Mutating a minibinder against a GIY-YIG domain-containing protein

The target is a GIY-YIG domain-containing protein from Methanobacteriaceae: MKGNKMEIPDKGNYCLIIKMKNDCTIKIGAKGNIDFKKGYYVYVGSALGTLSNRIKRHLSNDKKKHWHVDYLLLNKNTEIKEVIYTYCTKKIECNIAYNIQEDATNYIESFGCSDCKCMSHLYYFNNYTDALNSSINSYKKINYKPYTWF

The starting design is a 65-residue minibinder: MSLIEKQIAYLEKEIEFLDKQIEYLKKEGSKSDNKAFYKAMVTMLYMIQDIANYIIDKLKKELKQ

Predicted starting complex, target first:
Amino acid sequence: MKGNKMEIPDKGNYCLIIKMKNDCTIKIGAKGNIDFKKGYYVYVGSALGTLSNRIKRHLSNDKKKHWHVDYLLLNKNTEIKEVIYTYCTKKIECNIAYNIQEDATNYIESFGCSDCKCMSHLYYFNNYTDALNSSINSYKKINYKPYTWF
Amino acid sequence: MSLIEKQIAYLEKEIEFLDKQIEYLKKEGSKSDNKAFYKAMVTMLYMIQDIANYIIDKLKKELKQ
């Protein structure tokens, strides 16, 4: 029924694929100094306010440090290489994080985990394609459609 | 500069060139009606870059011996 179009709310969940260009130590707010390895990190988040604006904010360097991930993204050694996201009104980020955890080489303990029992929302991969595939499959495993921002 | 160090330098330059090609294809893909084609090309360039980084890591381990 192509003639009847239902608007999809601009709400949902996302994964940031973040390149870490060099080994470095970054102060992550109250968590203190954390050592990061060169490679790729996948950060899992949700935006039940406005998904597109949240993603644009993460891509911007002109922002204040509010979340743990802001300290990471504003560091000169990091660059977002892709965003995998889905539209939904439910907060599924812990389900997504759990699925990514099964593929990840390592993780940053308790990163971004204020209201959940996940081990972390920041997972490490040695290469880009493993990070990308794990992120995409994390949505497919729970029957959500993955979209890519770039 | 040793042979191993020269090989690392060449691969690092190739990675930088691939970064530029990836950014170009992302930009062209955002304008295209065939977004899936450009996304596939970008993914293939990332795969090549992953291989180059893997080789660099092995060569750097060789230098530490």

All structures here are predicted, and every binding outcome is computed from them rather than measured.

Mutant 1. The starting design, our first incumbent, takes glutamate 23 to glutamine in helix 1 and glutamine 49 to glutamate in helix 2. Glu23 sits near the like-charged target Glu79, while Gln49 grazes target Lys19 and Tyr40. If these mutations are made, the binder is predicted to bind far worse, so the incumbent stays. The mutant has no reliable placement on the target. Both changes look electrostatically sensible, and the old contacts do not explain the loss.

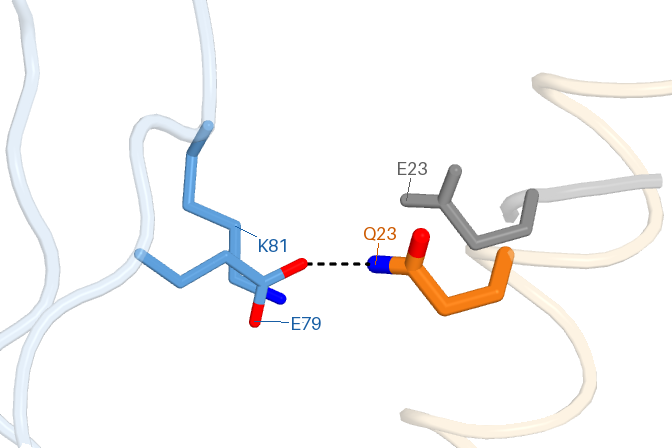
Glutamate 23 to glutamine beside target Glu79 and Lys81, with the old side chain gray, the new one orange and target residues blue. Throughout, dashed lines are the polar contacts of just the one model drawn; the discussion ignores those that don't recur across predictions.

Mutant 2. Helix 2 takes methionine 47 to leucine and aspartate 50 to serine. Met47 rests on target Thr129. Asp50 lies against target Asn127 and Tyr128, hydrogen bonding to the backbone of Tyr128 and Thr129 and to the Thr129 side chain. Compared with the incumbent, the pair is predicted to reduce affinity sharply, and it is dropped. No dependable complex emerges. Serine is probably too short to replace the carboxylate's bonds, though the leucine may also contribute.

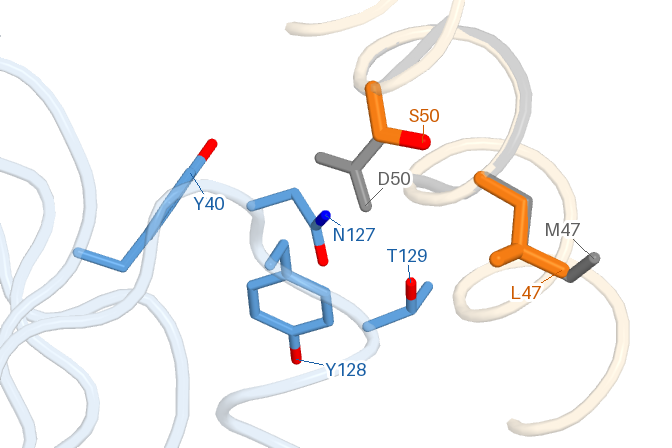
Aspartate 50 to serine and methionine 47 to leucine, overlaid on the earlier pose with target Tyr40, Asn127, Tyr128 and Thr129.

Mutant 3. The mutations are glutamate 23 to aspartate, near target Glu79, and threonine 43 to isoleucine, where helix 2 just reaches target Leu132. As a variant of the incumbent, this is a far stronger predicted binder, and it takes over. Asp23 still faces the like charge, but Ile43 now nestles against Leu132. Better hydrophobic packing is a plausible reason, although neither mutation is tested alone.

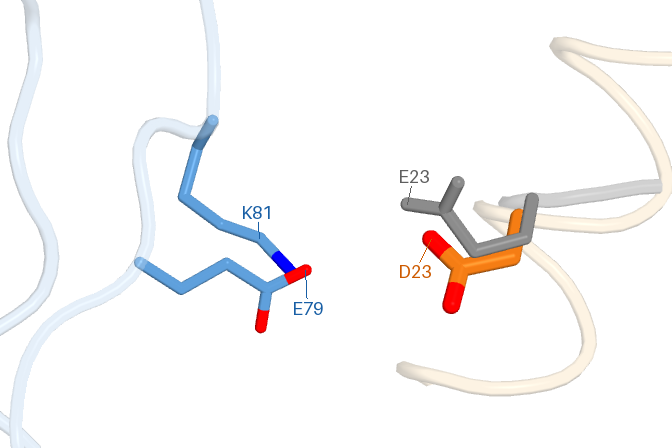
Glutamate 23 to aspartate, with target Glu79 and Lys81.

Mutant 4. Here we have isoleucine 15 to phenylalanine in helix 1 and tyrosine 46 to valine in helix 2. Ile15 has no consistent target contact, whereas Tyr46 lies against target Lys81 and Tyr128. The target is predicted to associate much less readily with this mutant than with the incumbent, which stays. The binding mode becomes uncertain, perhaps because valine cannot cover the surface the ring did.

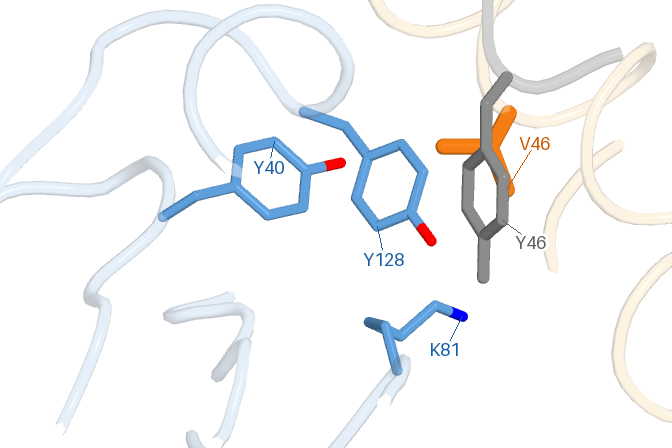
Tyrosine 46 to valine, with target Tyr40, Lys81 and Tyr128.

Mutant 5. Isoleucine 15 to phenylalanine now accompanies tyrosine 46 to phenylalanine, which removes only the hydroxyl from the ring against target Lys81 and Tyr128. The computed binding outlook is strongly negative, and the incumbent stands. Again the binder cannot be placed reliably. The hydroxyl may matter, but Phe15 is shared with the previous mutant and could account for both losses.

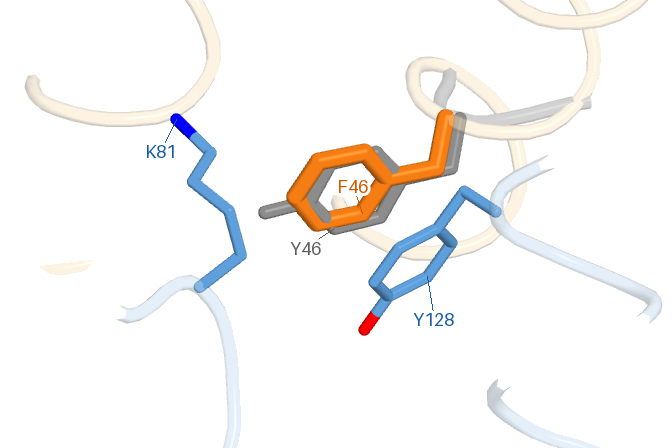
Tyrosine 46 to phenylalanine, with target Lys81 and Tyr128.

Mutant 6. Tyrosine 46 to histidine and methionine 47 to alanine shrink the side chains that meet target Lys81 and Tyr128, and target Thr129, respectively. Predicted binding improves, making this the incumbent. His46 keeps both of the tyrosine's partners, and Ala47 only brushes Thr129. Binder Asp19, in helix 1, gains a salt bridge to target Lys81. The smaller polar ring may let that lysine reach the aspartate, but the alanine's share is unknown.

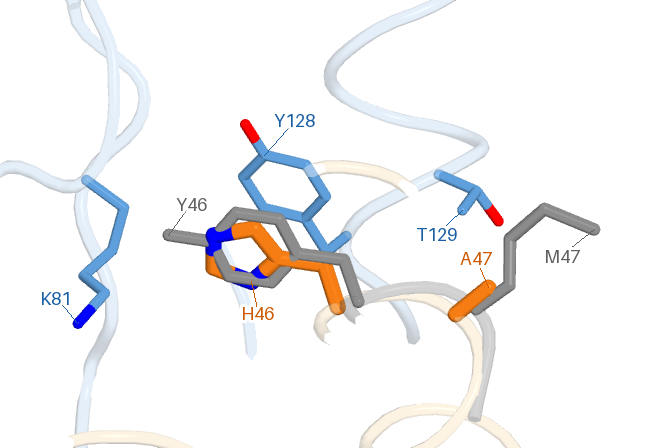
Tyrosine 46 to histidine and methionine 47 to alanine, with target Lys81, Tyr128 and Thr129.

Mutant 7. Lysine 26 to histidine comes with histidine 46 to arginine. From helix 1, Lys26 bonds to the backbone of target Lys81, near that residue's positive charge, and leans on target Phe150. His46 meets target Lys81 and Tyr128. With these mutations, the binder is expected to bind far worse, and neither is kept. No clear pose is found. His26 may fall short of the backbone, and Arg46 would bring another positive charge toward Lys81.

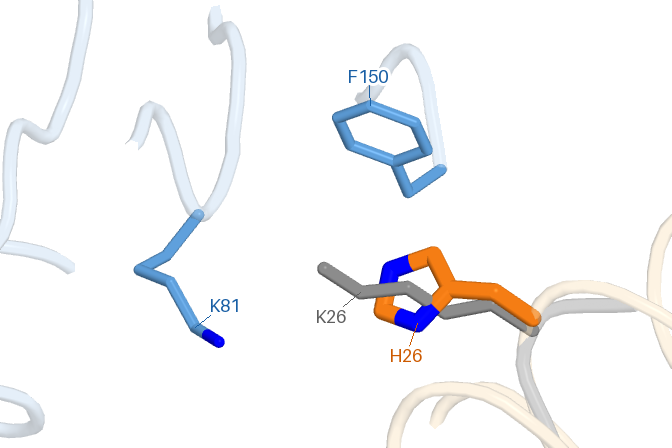
Lysine 26 to histidine, overlaid on the earlier pose with target Lys81 and Phe150.

Mutant 8. Isoleucine 15 to glutamine alters a residue that now grazes target Lys19, and histidine 46 to serine removes the ring beside target Lys81 and Tyr128. Relative to the incumbent, the pair is predicted to reduce affinity greatly and is discarded. The complex is poorly defined. Lost ring packing is a reasonable guess, though Ile15 might also support the binder's own fold.

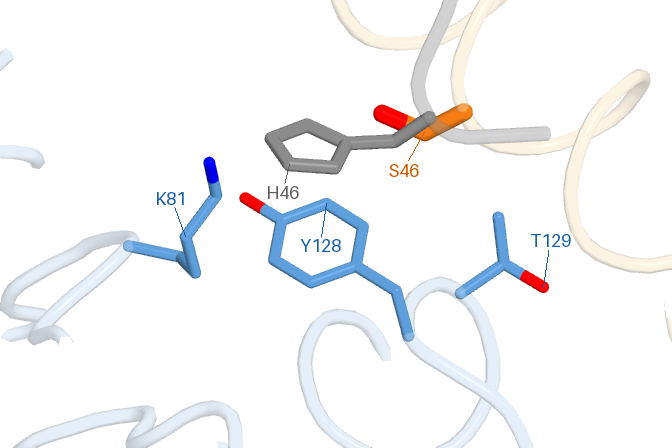
Histidine 46 to serine, with target Lys81, Tyr128 and Thr129.

Mutant 9. Helix 2 takes isoleucine 43 to threonine and asparagine 53 to tyrosine. Ile43 contacts target Leu132, and Asn53 hydrogen bonds to target Lys38. This variant is a far weaker predicted binder than the incumbent, which remains. Its placement is unreliable. Restoring threonine presumably gives up hydrophobic contact, and the bulky tyrosine may be unable to make the asparagine's bond.

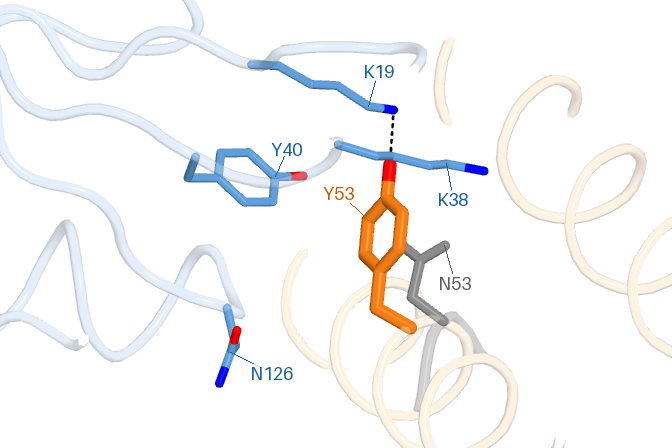
Asparagine 53 to tyrosine, with target Lys19, Lys38, Tyr40 and Asn126.

Mutant 10. The pair is lysine 26 to glutamate and histidine 46 to glutamine. Both old residues touch target Lys81, with Lys26 also on target Phe150 and His46 on target Tyr128. The modelled mutant associates far less readily than the incumbent and is set aside. It has no settled pose. A glutamate carboxylate cannot donate the lysine's hydrogen bond and glutamine lacks a ring, so either could be responsible.

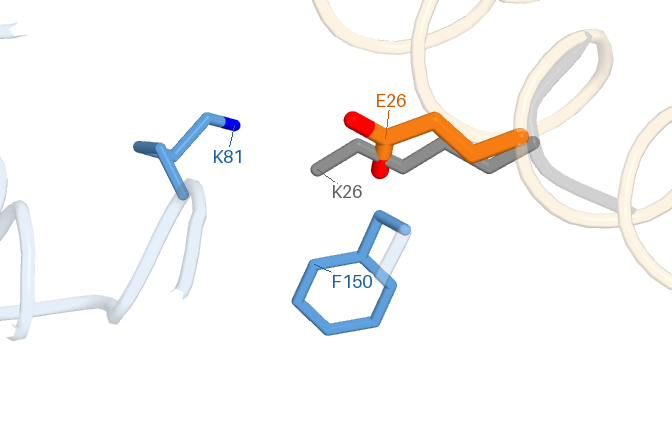
Lysine 26 to glutamate, overlaid on the earlier pose with target Lys81 and Phe150.

Mutant 11. Glutamate 16 to aspartate in helix 1 and valine 42 to isoleucine in helix 2 change residues with no persistent target contact. The predicted binding outlook is better than the incumbent's, and both are carried forward. Neither new residue engages the target steadily, but binder Lys39, in helix 2, gains a hydrogen bond to the backbone of target Phe150. The helices may settle a little differently; direct contacts at the mutated sites offer no explanation.

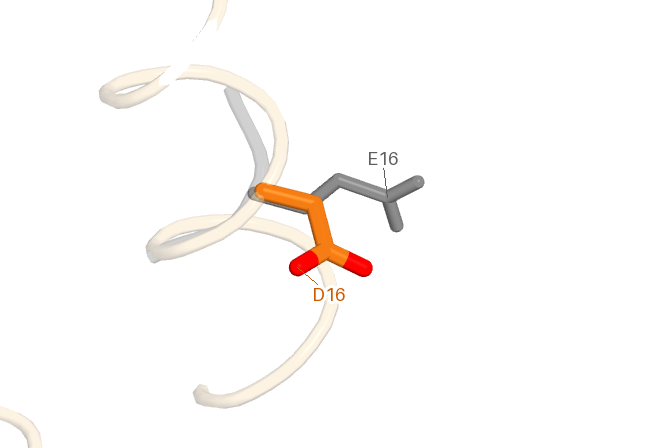
Glutamate 16 to aspartate, with no target residue near enough to draw.

Mutant 12. Histidine 46 to tryptophan enlarges the ring against target Lys81 and Tyr128, while aspartate 50 to histidine replaces the carboxylate bonded to target Tyr128 and Thr129. Computed binding worsens greatly, leaving the incumbent in place. No trustworthy arrangement appears. Tryptophan may crowd the site, and histidine probably cannot reproduce the aspartate's hydrogen bonds.

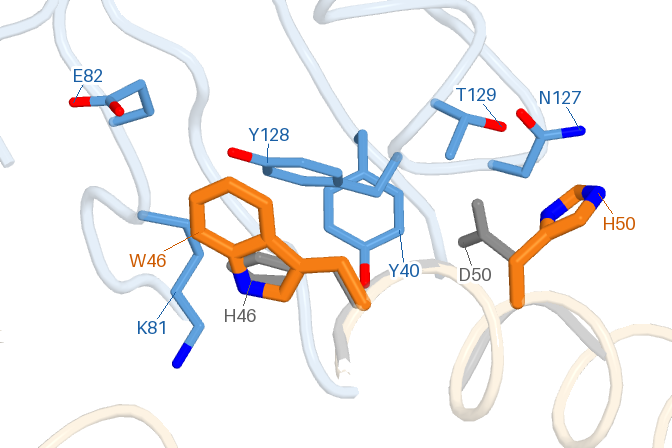
Aspartate 50 to histidine and histidine 46 to tryptophan, overlaid on the earlier pose with target Tyr40, Lys81, Glu82, Asn127, Tyr128 and Thr129.

Mutant 13. Lysine 26 to arginine and lysine 39 to leucine replace two residues resting on target Phe150. Lys26 also bonds to the target Lys81 backbone, and Lys39 to the target Thr148 side chain and the Thr148 and Phe150 backbone. If both are changed, the binder is predicted to bind far worse, so the lysines stay. The pose is uncertain. Leucine's side chain cannot hydrogen bond, and arginine may fit poorly despite keeping the charge.

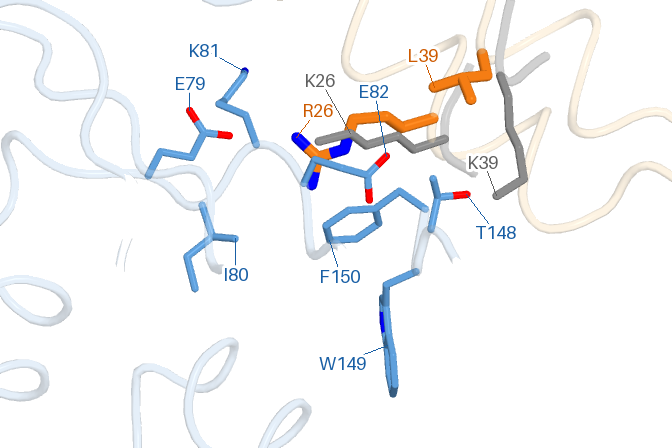
Lysine 26 to arginine and lysine 39 to leucine, with target Glu79 through Glu82 and Thr148 through Phe150.

Mutant 14. Histidine 46 to valine, beside target Lys81 and Tyr128, joins glutamine 49 to threonine, at a light contact with target Lys19 and Tyr40. Against the incumbent, these are predicted to reduce affinity steeply, and both are dropped. The binder finds no convincing position. Losing the ring may cost packing, and two β-branched residues could weaken helix 2.

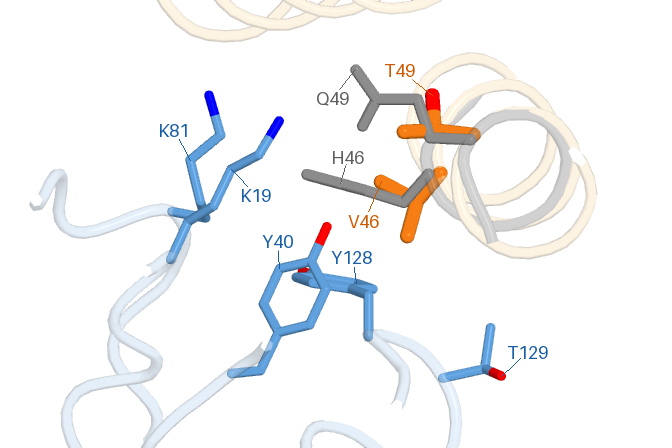
Histidine 46 to valine and glutamine 49 to threonine, overlaid on the earlier pose with target Lys19, Tyr40, Lys81, Tyr128 and Thr129.

Mutant 15. Lysine 39 to asparagine shortens the side chain bonded to target Thr148 and Phe150, and histidine 46 to tyrosine restores the original ring against target Lys81 and Tyr128. This variant is a much weaker predicted binder, and the incumbent stays. Tyr46 keeps the packing, but Asn39 only skims its two partners, and binder Asp19 loses its salt bridge to target Lys81. That bridge arrived with His46 and leaves with it, suggesting a link, though the lost Lys39 bonds probably matter too.

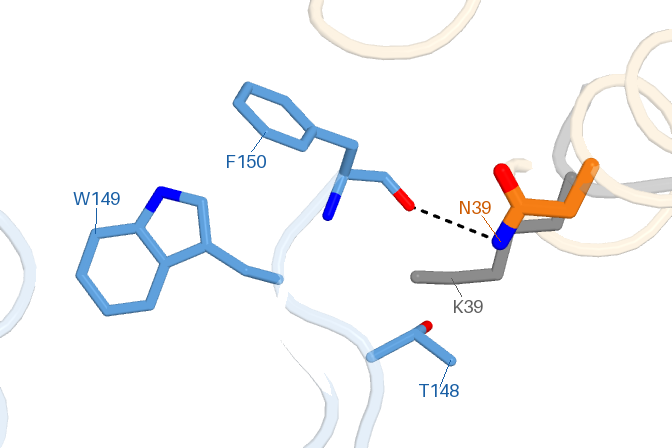
Lysine 39 to asparagine, with target Thr148, Trp149 and Phe150.

Mutant 16. Lysine 26 to valine and histidine 46 to isoleucine replace two partners of target Lys81, which also touch target Phe150 and Tyr128, respectively. This mutant is expected to associate far less readily than the incumbent and is not kept. Its interface cannot be modelled with confidence. These aliphatic side chains presumably replace neither the lysine's hydrogen bond nor the polar ring.

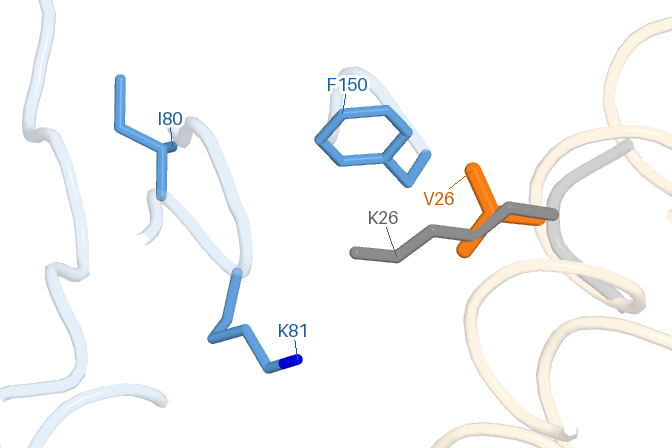
Lysine 26 to valine, overlaid on the earlier pose with target Ile80, Lys81 and Phe150.

Mutant 17. Isoleucine 15 to tyrosine, at a glancing contact with target Lys19, accompanies lysine 39 to arginine, at the bonds to target Thr148 and Phe150. The computed outlook is far poorer than the incumbent's, and neither mutation is retained. No reliable complex results. Arginine's broad head may not suit the lysine's bonding geometry, or an aromatic ring at binder position 15 may be disruptive.

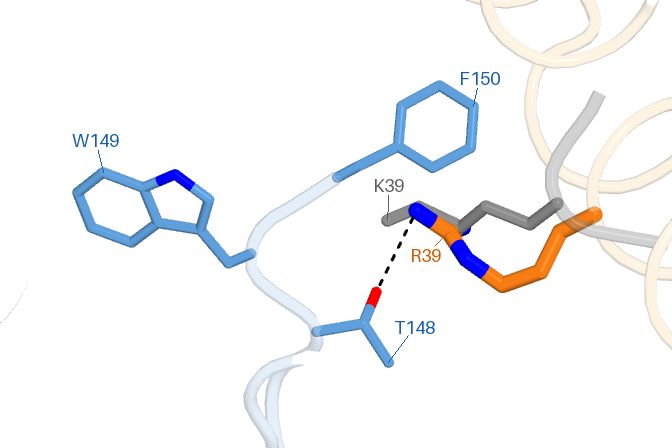
Lysine 39 to arginine, with target Thr148, Trp149 and Phe150.

The best design is mutant 11, which has a confidently modelled interface and is predicted to bind far better than the start. It accumulates Asp23 and Ile43, then His46 and Ala47, then Asp16 and Ile42.

Final sequence: MSLIEKQIAYLEKEIDFLDKQIDYLKKEGSKSDNKAFYKAMIIMLHAIQDIANYIIDKLKKELKQ

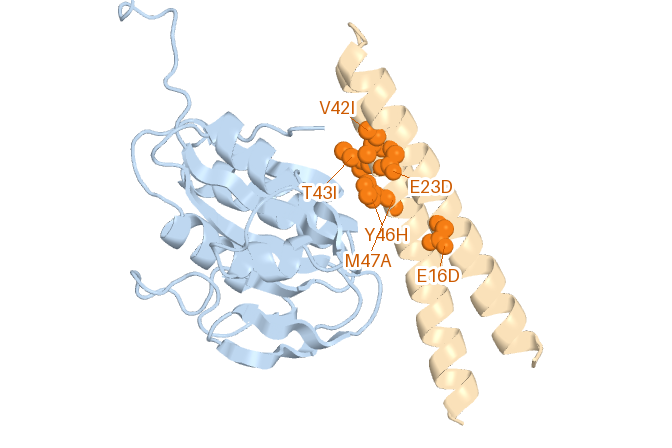
The whole final complex, with the target pale blue, the binder pale orange and side chains that differ from the start as orange spheres.

On binder helix 2, the predictions favor a lysine at 39 to bond with target Thr148 and Phe150, a hydrophobic isoleucine at 43 against target Leu132, and a compact polar ring at 46 against target Lys81 and Tyr128. Histidine fills that last role in the best designs, although tyrosine also packs there. Farther along, they favor an aspartate at 50 to accept hydrogen bonds from target Tyr128 and Thr129, and an asparagine at 53 for target Lys38. A large side chain at 47 appears unnecessary.

On binder helix 1, they favor Asp19 bridging target Lys19 and Lys81, and Lys26 reaching the target Lys81 backbone while lying on target Phe150. Some like charges are tolerated: binder Asp23 stays near target Glu79, and binder Lys60 near target Lys38.

The predictions discourage replacing binder Lys26 or Lys39, even with arginine, giving up Asp50, making position 15 aromatic or polar, or putting a ringless side chain, phenylalanine or tryptophan at 46. Both changes to binder Gln49 also accompany large predicted losses. Because every mutant carries two mutations, each of these single-position preferences remains an inference.